# Minibinder mutations against 4-hydroxy-4-methyl-2-oxoglutarate aldolase

The target is 4-hydroxy-4-methyl-2-oxoglutarate aldolase from Pseudomonadota.

Target sequence: MSGPVIYRRVNRPDPALIAAAAECAMADLHEALGPVAGRMGLMSPRMRPLLPGKRIAGPAVTAFCAPADNLMMHQALYLAEPGDVLVVTVRGEDCGAQWGDTAAAYAKNKGLAGIVVEGGIRDIDGLRALESPVWSTAISPAHPDKAGAGVVNAPIVCDGVLVRPGDVIVADGDGVLVIPKERLAEVVETAQKRMRNEEEAAKKIAAGAHPFEMMQLDKTIEKLAIPLHDTAWDD

Starting binder: MREALAFLLDYILVAIFYDGDGDERMERLYRRAERYYRAGEYRRSVATLRELADYYAGQRARQGASYQYDRAIEKIRYILKELS

Backbone model:
């Protein structure tokens, strides 16, 4: 049912839609996916950016590395195209570093949008100097082998999220979100509508409106039938 | 409904079987659920996947916890609950 495989090509969505997704707030993209797909597409809080202020969007190219190995990461990086986001996973703890400053230098020259690693990264000072847009779950100086078979450009599960090659990765300080490529246009449109509505709400708030009232939260509180006292607790 | 079930089938394929965690019983259950899905028998497909998820969770409990396993089973069960 499974086994090592390498696909050399990726079917990518329209670059214009990816660029539009990059301009949407993470929270709005997440809400636009809906409760199931939004939850299923959001990586865990353990997936952290190395650099503050970085924001990327791009089609996924995927690698599933053997334990303590990064050969599949290197193969995926070699096949990647400008604007891609490399998504790397490895199983187990203490599996060394799948990403370091040598790979990051090559990725920068190639125009890679960024990398997401469920696994280790190393060379932190070098990565910072290169301004490498990297998200990872671990930091480790340990040297990985380059001998293990795995997966390149086939569906993987990275940090509990299904990532198909060509799905759109959006990553920033809030985390990493995966948008199925077939839903990209709909998700962007919905997210843009949410952003416009939020801009209009911000104008009303600046003019003195209270969000509690705008969202009718007083009615929501009443429905819960929570005892309400117009007193201080210790009166 | 159909889209969420298709997603769950893909997730299980990758998370369990591509990781090498599946056994013969899980494979039989997966193939049966896939056949039900292709036949449009969505409720039967979901029921079969629930049986698979319960079996997998029981098997993994004997092998000890891991973060990646716990996340996978949590997500499978979440989708199954939403499909109920």
């Amino acid at each position: 049912m499974s086994g090592p495989v390498i696909y050399r090509r990726v079917n990518r969505p329209d670059p214009a839609l990816i660029a539009a997704a990059a301009e949407c707030a993470m929270a709005d993209l997440h809400e636009a996916l809906g409760p199931v797909a939004g939850r299923m597409g959001l990586m865990s809080p353990r997936m952290r950016p190395l650099l503050p202020g970085k924001r990327i969007a791009g089609p996924a190219v995927t690698a599933f590395c053997a334990p303590a190995d990064n050969l599949m990461m290197h193969q995926a990086l070699y096949l990647a195209e400008p604007g891609d986001v490399l998504v790397v996973t490895v199983r187990g703890e203490d599996c060394g570093a799948q990403w370091g400053d040598t790979a990051a230098a090559y990725a920068k020259n190639k125009g890679l949008a960024g990398i997401v690693v469920e696994g280790g990264i190393r060379d932190i000072d070098g990565l910072r100097a290169l301004e490498s847009p990297v998200w990872s779950t671990a930091i480790s100086p340990a040297h990985p082998d380059k001998a293990g078979a795995g997966v390149v450009n086939a569906p993987i599960v990275c940090d509990g999220v299904l990532v198909r090659p060509g799905d759109v990765i959006v990553a920033d300080g809030d985390g990493v979100l995966v948008i199925p490529k077939e839903r990209l246009a709909e998700v962007v449109e919905t997210a843009q509508k949410r952003m416009r509505n939020e801009e209009e709400a911000a104008k009303k708030i600046a003019a003195g409106a209270h969000p509690f009232e705008m969202m009718q939260l007083d009615k929501t509180i009443e429905k819960l039938a929570i005892p309400l006292h117009d007193t201080a607790w210790d009166d | 409904m159909r889209e969420a079930l298709a997603f769950l089938l893909d997730y299980i394929l990758v998370a369990i079987f591509y990781d090498g965690d599946g056994d013969e019983r899980m494979e039989r259950l997966y193939r049966r659920a896939e056949r039900y899905y292709r036949a449009g028998e969505y409720r039967r497909s979901v029921a079969t996947l629930r049986e698979l998820a319960d079996y997998y969770a029981g098997q993994r409990a004997r092998q000890g916890a891991s973060y990646q396993y716990d996340r996978a089973i949590e997500k499978i069960r979440y989708i199954l609950k939403e499909l109920s």

All structures and binding effects described here are computed predictions, not measurements.

## A to V at position 15

In the binder's first helix, A15 only grazes target V157. The valine mutant shows essentially no predicted change, so the starting design remains the baseline. Valine does settle against V157, but the closer contact apparently adds little.

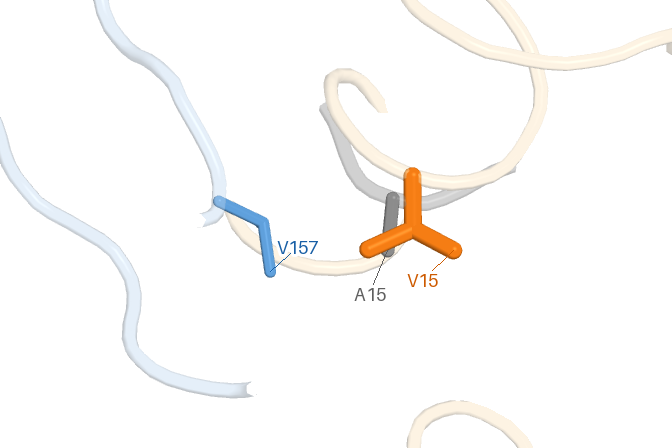
A to V at position 15, with the old side chain gray, the new one orange and target V157 blue. Throughout, dashed lines are the polar contacts of just the one model drawn; the description keeps to bonds found in a majority of the models.

## Y to D at position 78

Binder Y78, in helix 4, lies against target R39. With aspartate the predicted effect is neutral, and tyrosine stays. D78 forms a salt bridge with the same arginine, which may roughly repay the lost ring packing.

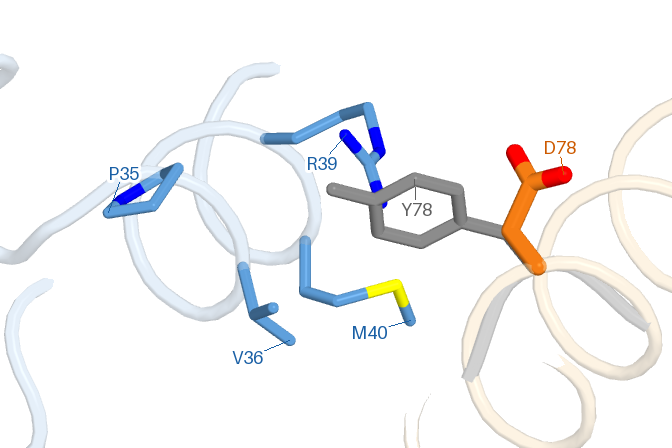
Y to D at position 78, beside target P35, V36, R39 and M40.

## D to E at position 10

D10 in binder helix 1 makes a salt bridge with target R164. Lengthening it brings a large predicted gain, and this mutant becomes the baseline. E10 keeps the bridge and also packs against target L162 and R164. The extra methylene probably lets it cover nonpolar surface while still pairing its charge.

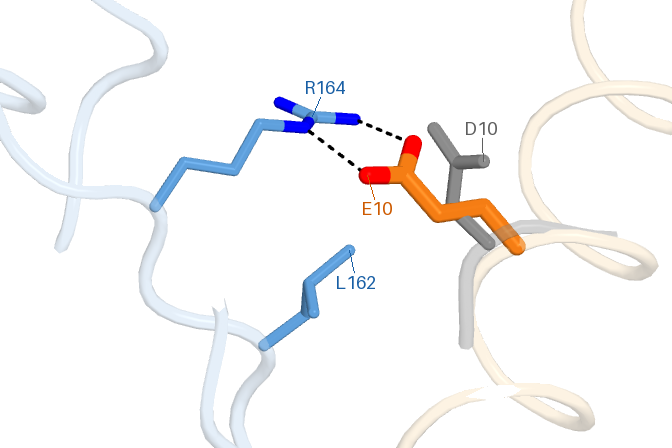
D to E at position 10, with target L162 and R164.

## Y to K at position 18, D to Y at position 21, R to E at position 71

Binder Y18 rests on target S2, while the loop residue D21 has no steady partner. R71, in helix 4, contacts target S44 and G160, hydrogen-bonds to the L42 and D159 backbones and forms a salt bridge with D159. Predicted binding is about unchanged, and the baseline stands.

K18 and E71 only brush the target, and Y21 packs against target R91, which binder D19 releases. Binder Y67 and K75 pick up hydrogen bonds, so gains may be offsetting losses.

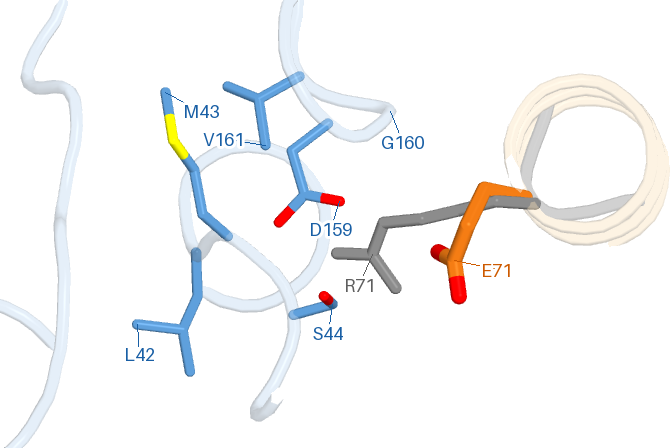
R to E at position 71, near target L42, S44, D159 and G160.

## V to I at position 14

V14, in binder helix 1, sits on a hydrophobic patch of target P155, I156, V157 and L162. The isoleucine mutant is a poorer predicted binder and is set aside. I14 keeps the other partners, but both it and binder Y11 lose L162. Its longer, beta-branched shape may fit awkwardly here.

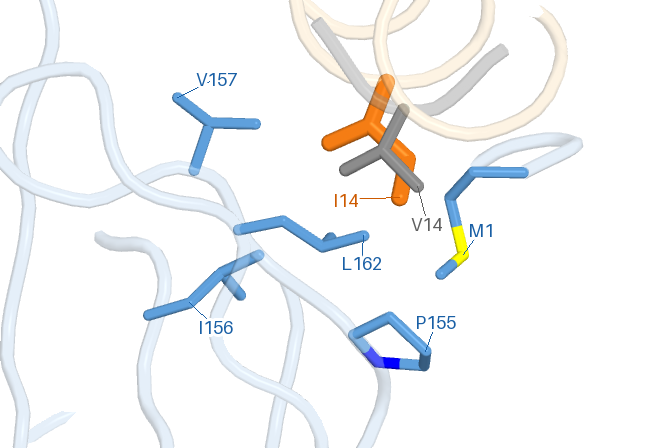
V to I at position 14, with target P155, I156, V157 and L162.

## I to T at position 79

Binder I79 packs from helix 4 against target M40. The threonine mutant is expected to be a weaker binder, so the baseline holds. T79 only skims target V36 and M40, suggesting that a short, polar side chain covers the methionine poorly.

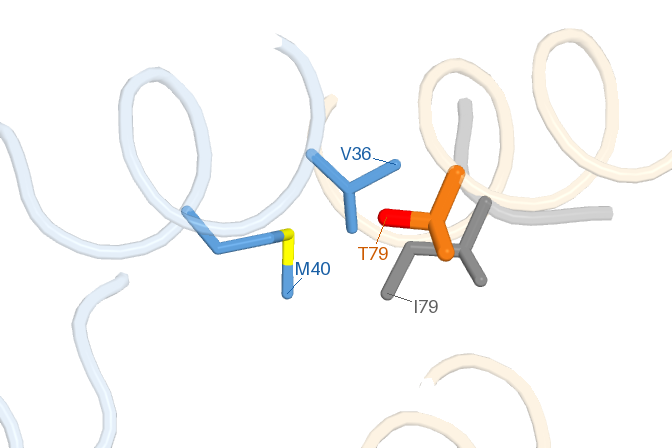
I to T at position 79, beside target V36 and M40.

## E to Y at position 10

Binder E10 lies against target L162 and pairs with R164. Tyrosine gives a predicted loss, and glutamate is retained. The ring packs on target P155 and L162 but cannot make the salt bridge. This position seems to prefer packing and charge pairing together, where aspartate and tyrosine each supply only one.

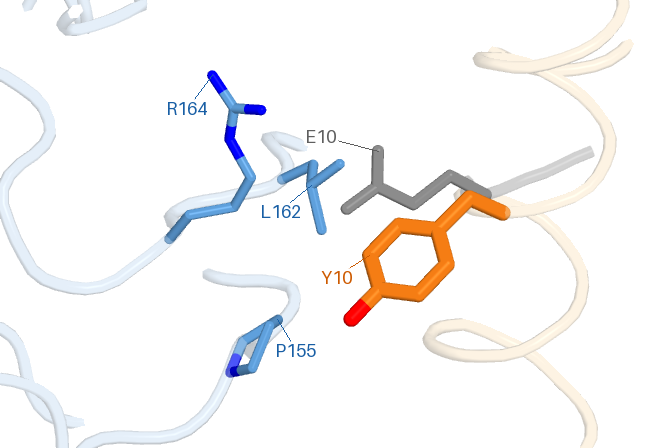
E to Y at position 10, with target P155, L162 and R164.

## Y to I at position 11

From binder helix 1, Y11 contacts target M40, V157, G160 and L162 and hydrogen-bonds to the G160 backbone. The predicted effect of isoleucine is strongly negative, and the mutant is dropped. I11 hardly reaches those residues, the hydrogen bond disappears, and the binder shifts on the target. Tyrosine's reach and polar tip probably help fix its position.

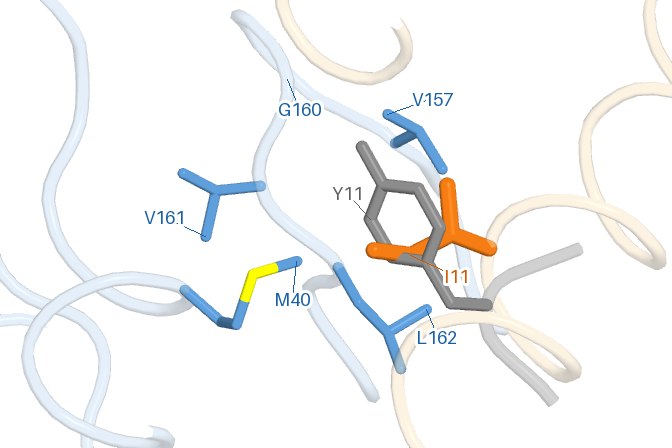
Y to I at position 11, among target M40, V157, G160 and L162.

## V to A at position 14, Y to R at position 18, K to L at position 75

Binder V14 covers the patch around target I156, and Y18 touches target S2. K75, in helix 4, lies on target M40 and hydrogen-bonds to the R39 backbone. This mutant scores far below the baseline in predicted binding and is not kept.

A14 and R18 make only glancing contacts, while L75 packs on target M40 and G160 without the hydrogen bond. Uncovering the hydrophobic patch is a plausible cause, but the mutations' effects cannot be separated.

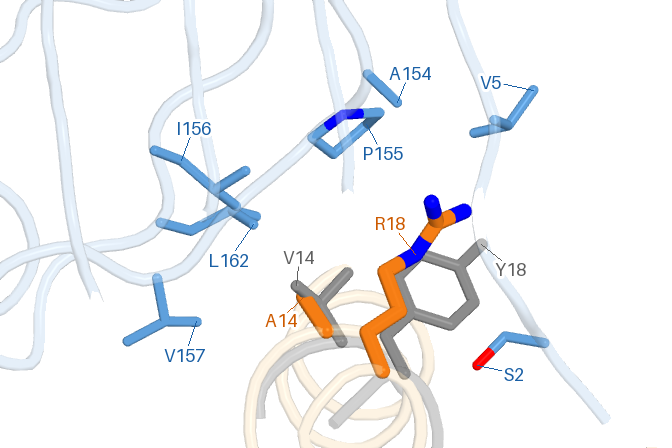
V to A at position 14 and Y to R at position 18, near target S2, P155, I156, V157 and L162.

## F to Q at position 7

F7, in binder helix 1, spans target M40 and L162. Glutamine produces a large predicted loss, so phenylalanine stays. Q7 retains only M40, and farther away binder D19 loses its salt bridge with target R91. A flexible amide is probably a poor substitute for a ring between hydrophobic side chains.

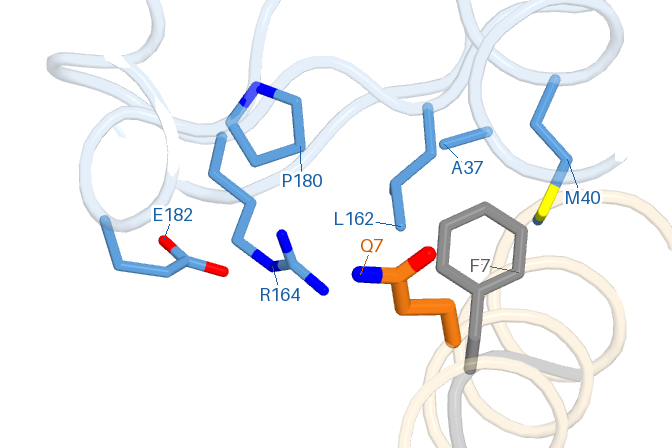
F to Q at position 7, with target M40, L162 and R164.

## V to Y at position 14

This mutation puts a ring where binder V14 meets target P155, I156, V157 and L162. The prediction is about level with the baseline, which keeps valine. Y14 packs on just P155 and L162. Bulk alone therefore cannot explain the isoleucine result, and the contacts leave unclear why tyrosine is tolerated.

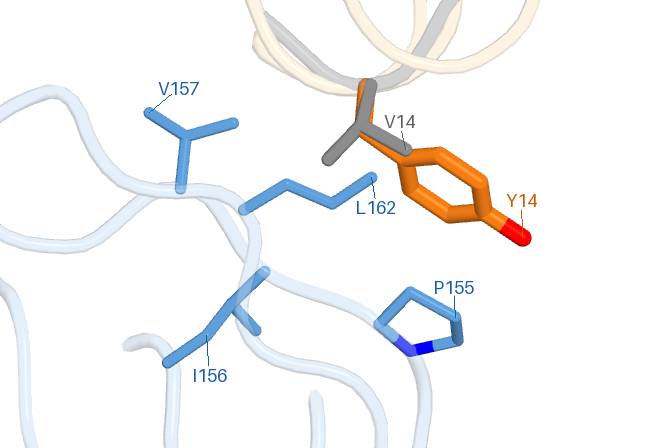
V to Y at position 14, beside target P155, I156, V157 and L162.

## F to H at position 7

Here histidine replaces binder F7 against target M40 and L162. The mutant is expected to be a weaker binder and is discarded. H7 still touches both residues, which may explain why it costs less than glutamine. Its greater polarity probably suits them less well than phenylalanine's nonpolar ring.

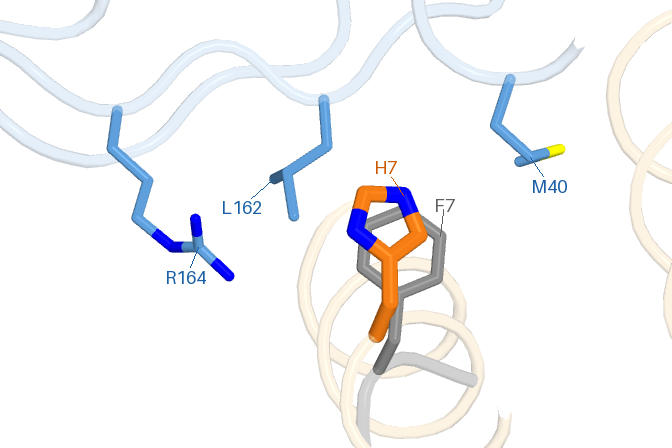
F to H at position 7, near target M40, L162 and R164.

## I to L at position 79

Binder I79, resting on target M40, is exchanged for its isomer. The predicted effect is positive, and L79 joins the baseline. Its partner is still M40, so the contacts do not explain the gain. Leucine lacks the beta branch of isoleucine and threonine and may sit more comfortably in the helix.

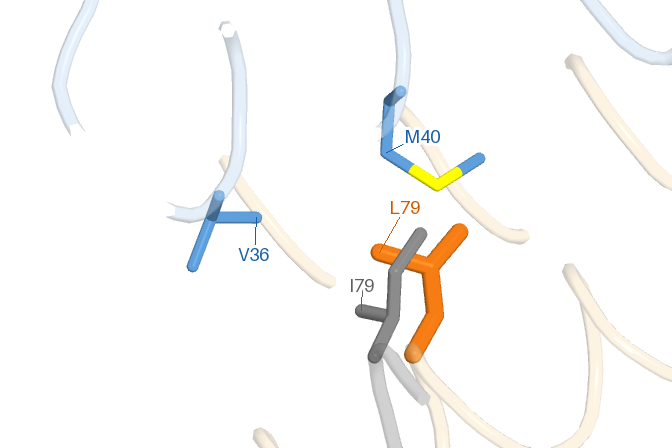
I to L at position 79, with target V36 and M40.

## Y to L at position 11, E to Y at position 27, K to E at position 75

Binder Y11 lies among target M40, V157, G160 and L162. E27, in helix 2, touches target M1, and K75 engages target M40 and the R39 backbone. The combination is a much poorer predicted binder, leaving the baseline unchanged.

L11 holds only target V157, Y27 has no stable contact, and E75 stays on M40 while forming a salt bridge with R39. The earlier isoleucine mutant makes losing Y11 the likeliest cause, though the other mutations may contribute.

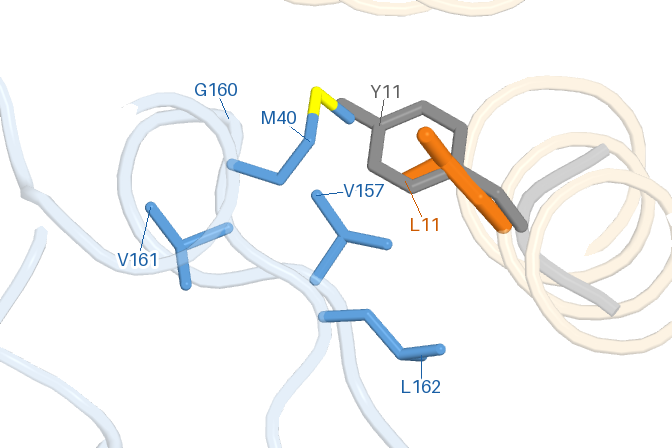
Y to L at position 11, among target M40, V157, G160 and L162.

## D to Q at position 19

At the end of binder helix 1, D19 contacts target F64 and forms a salt bridge with R91. The glutamine mutant is expected to be a stronger binder and becomes the baseline.

Q19 keeps F64, adds packing on target I156 and V157, and hydrogen-bonds to the V157 backbone, while its own backbone bonds to R91. Reaching this target strand with a longer, neutral side chain seems worth more than the salt bridge.

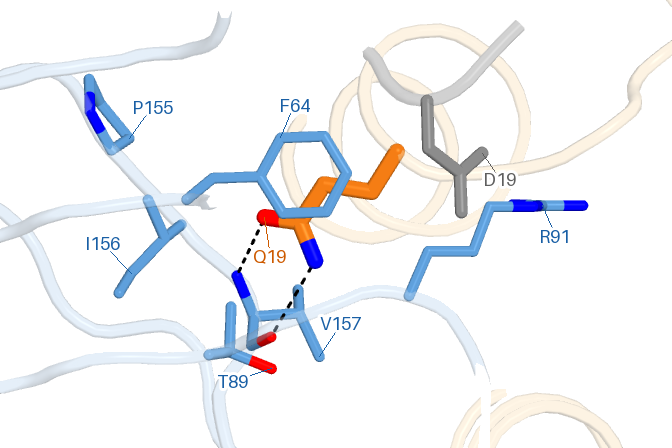
D to Q at position 19, with target F64, R91, I156 and V157.

## Y to V at position 18, S to T at position 66, K to N at position 75

Binder Y18 touches target S2, the loop residue S66 grazes target E93, and K75 contacts target M40 and the R39 backbone. Together the mutations give a predicted gain, and all are carried forward.

V18 and T66 keep their predecessors' contacts. N75 stays on M40 and hydrogen-bonds to target R39 and the G160 backbone. A neutral amide may suit the neighbouring arginine better than lysine does, but no mutant isolates that change.

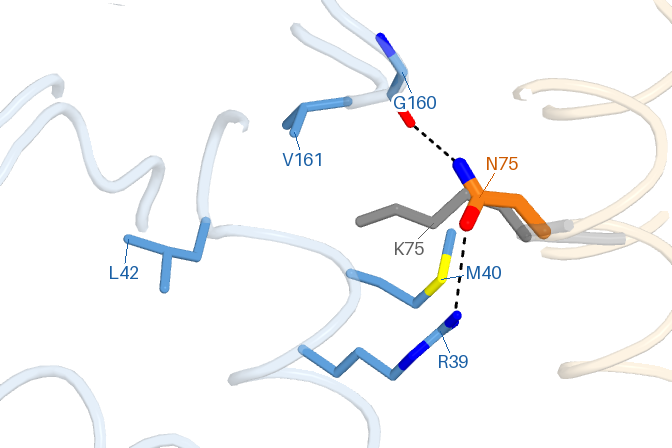
K to N at position 75, beside target R39, M40 and G160.

## The resulting design

The best design carries E10, V18, Q19, T66, N75 and L79, and is expected to be a much stronger binder than the start.

Final sequence: MREALAFLLEYILVAIFVQGDGDERMERLYRRAERYYRAGEYRRSVATLRELADYYAGQRARQGATYQYDRAIENIRYLLKELS

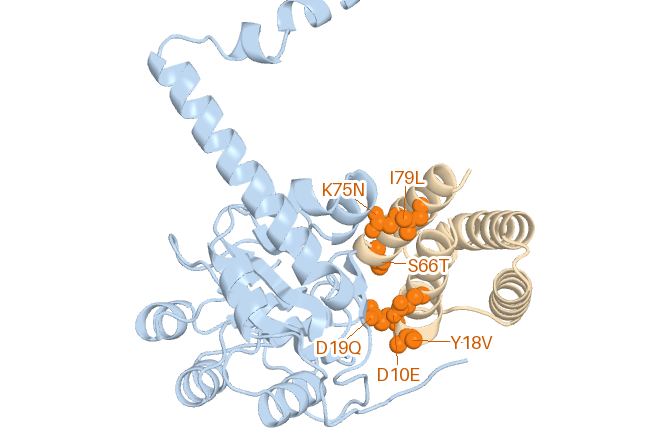
The final complex, with the target pale blue, the binder pale orange and side chains that differ from the start as orange spheres.

## What this target wants from a binder

The predictions favor a helix that lays aromatic side chains across target M40 and L162: phenylalanine at binder position 7, and tyrosine at 11, where it also bonds to the target G160 backbone. Nearby, they favor polar residues long enough to pack as well as bond, with glutamate at 10 meeting target R164 and glutamine at 19 meeting target V157. Valine or tyrosine serves at 14. On helix 4, leucine is preferred at 79 against target M40, while asparagine at 75 is supported only in combination.

The predictions argue against polar replacements at binder positions 7 and 79, aliphatic ones at 11, tyrosine at 10, and isoleucine or possibly alanine at 14. An added contact alone, as with valine at 15 or the salt bridge at 78, need not improve predicted binding.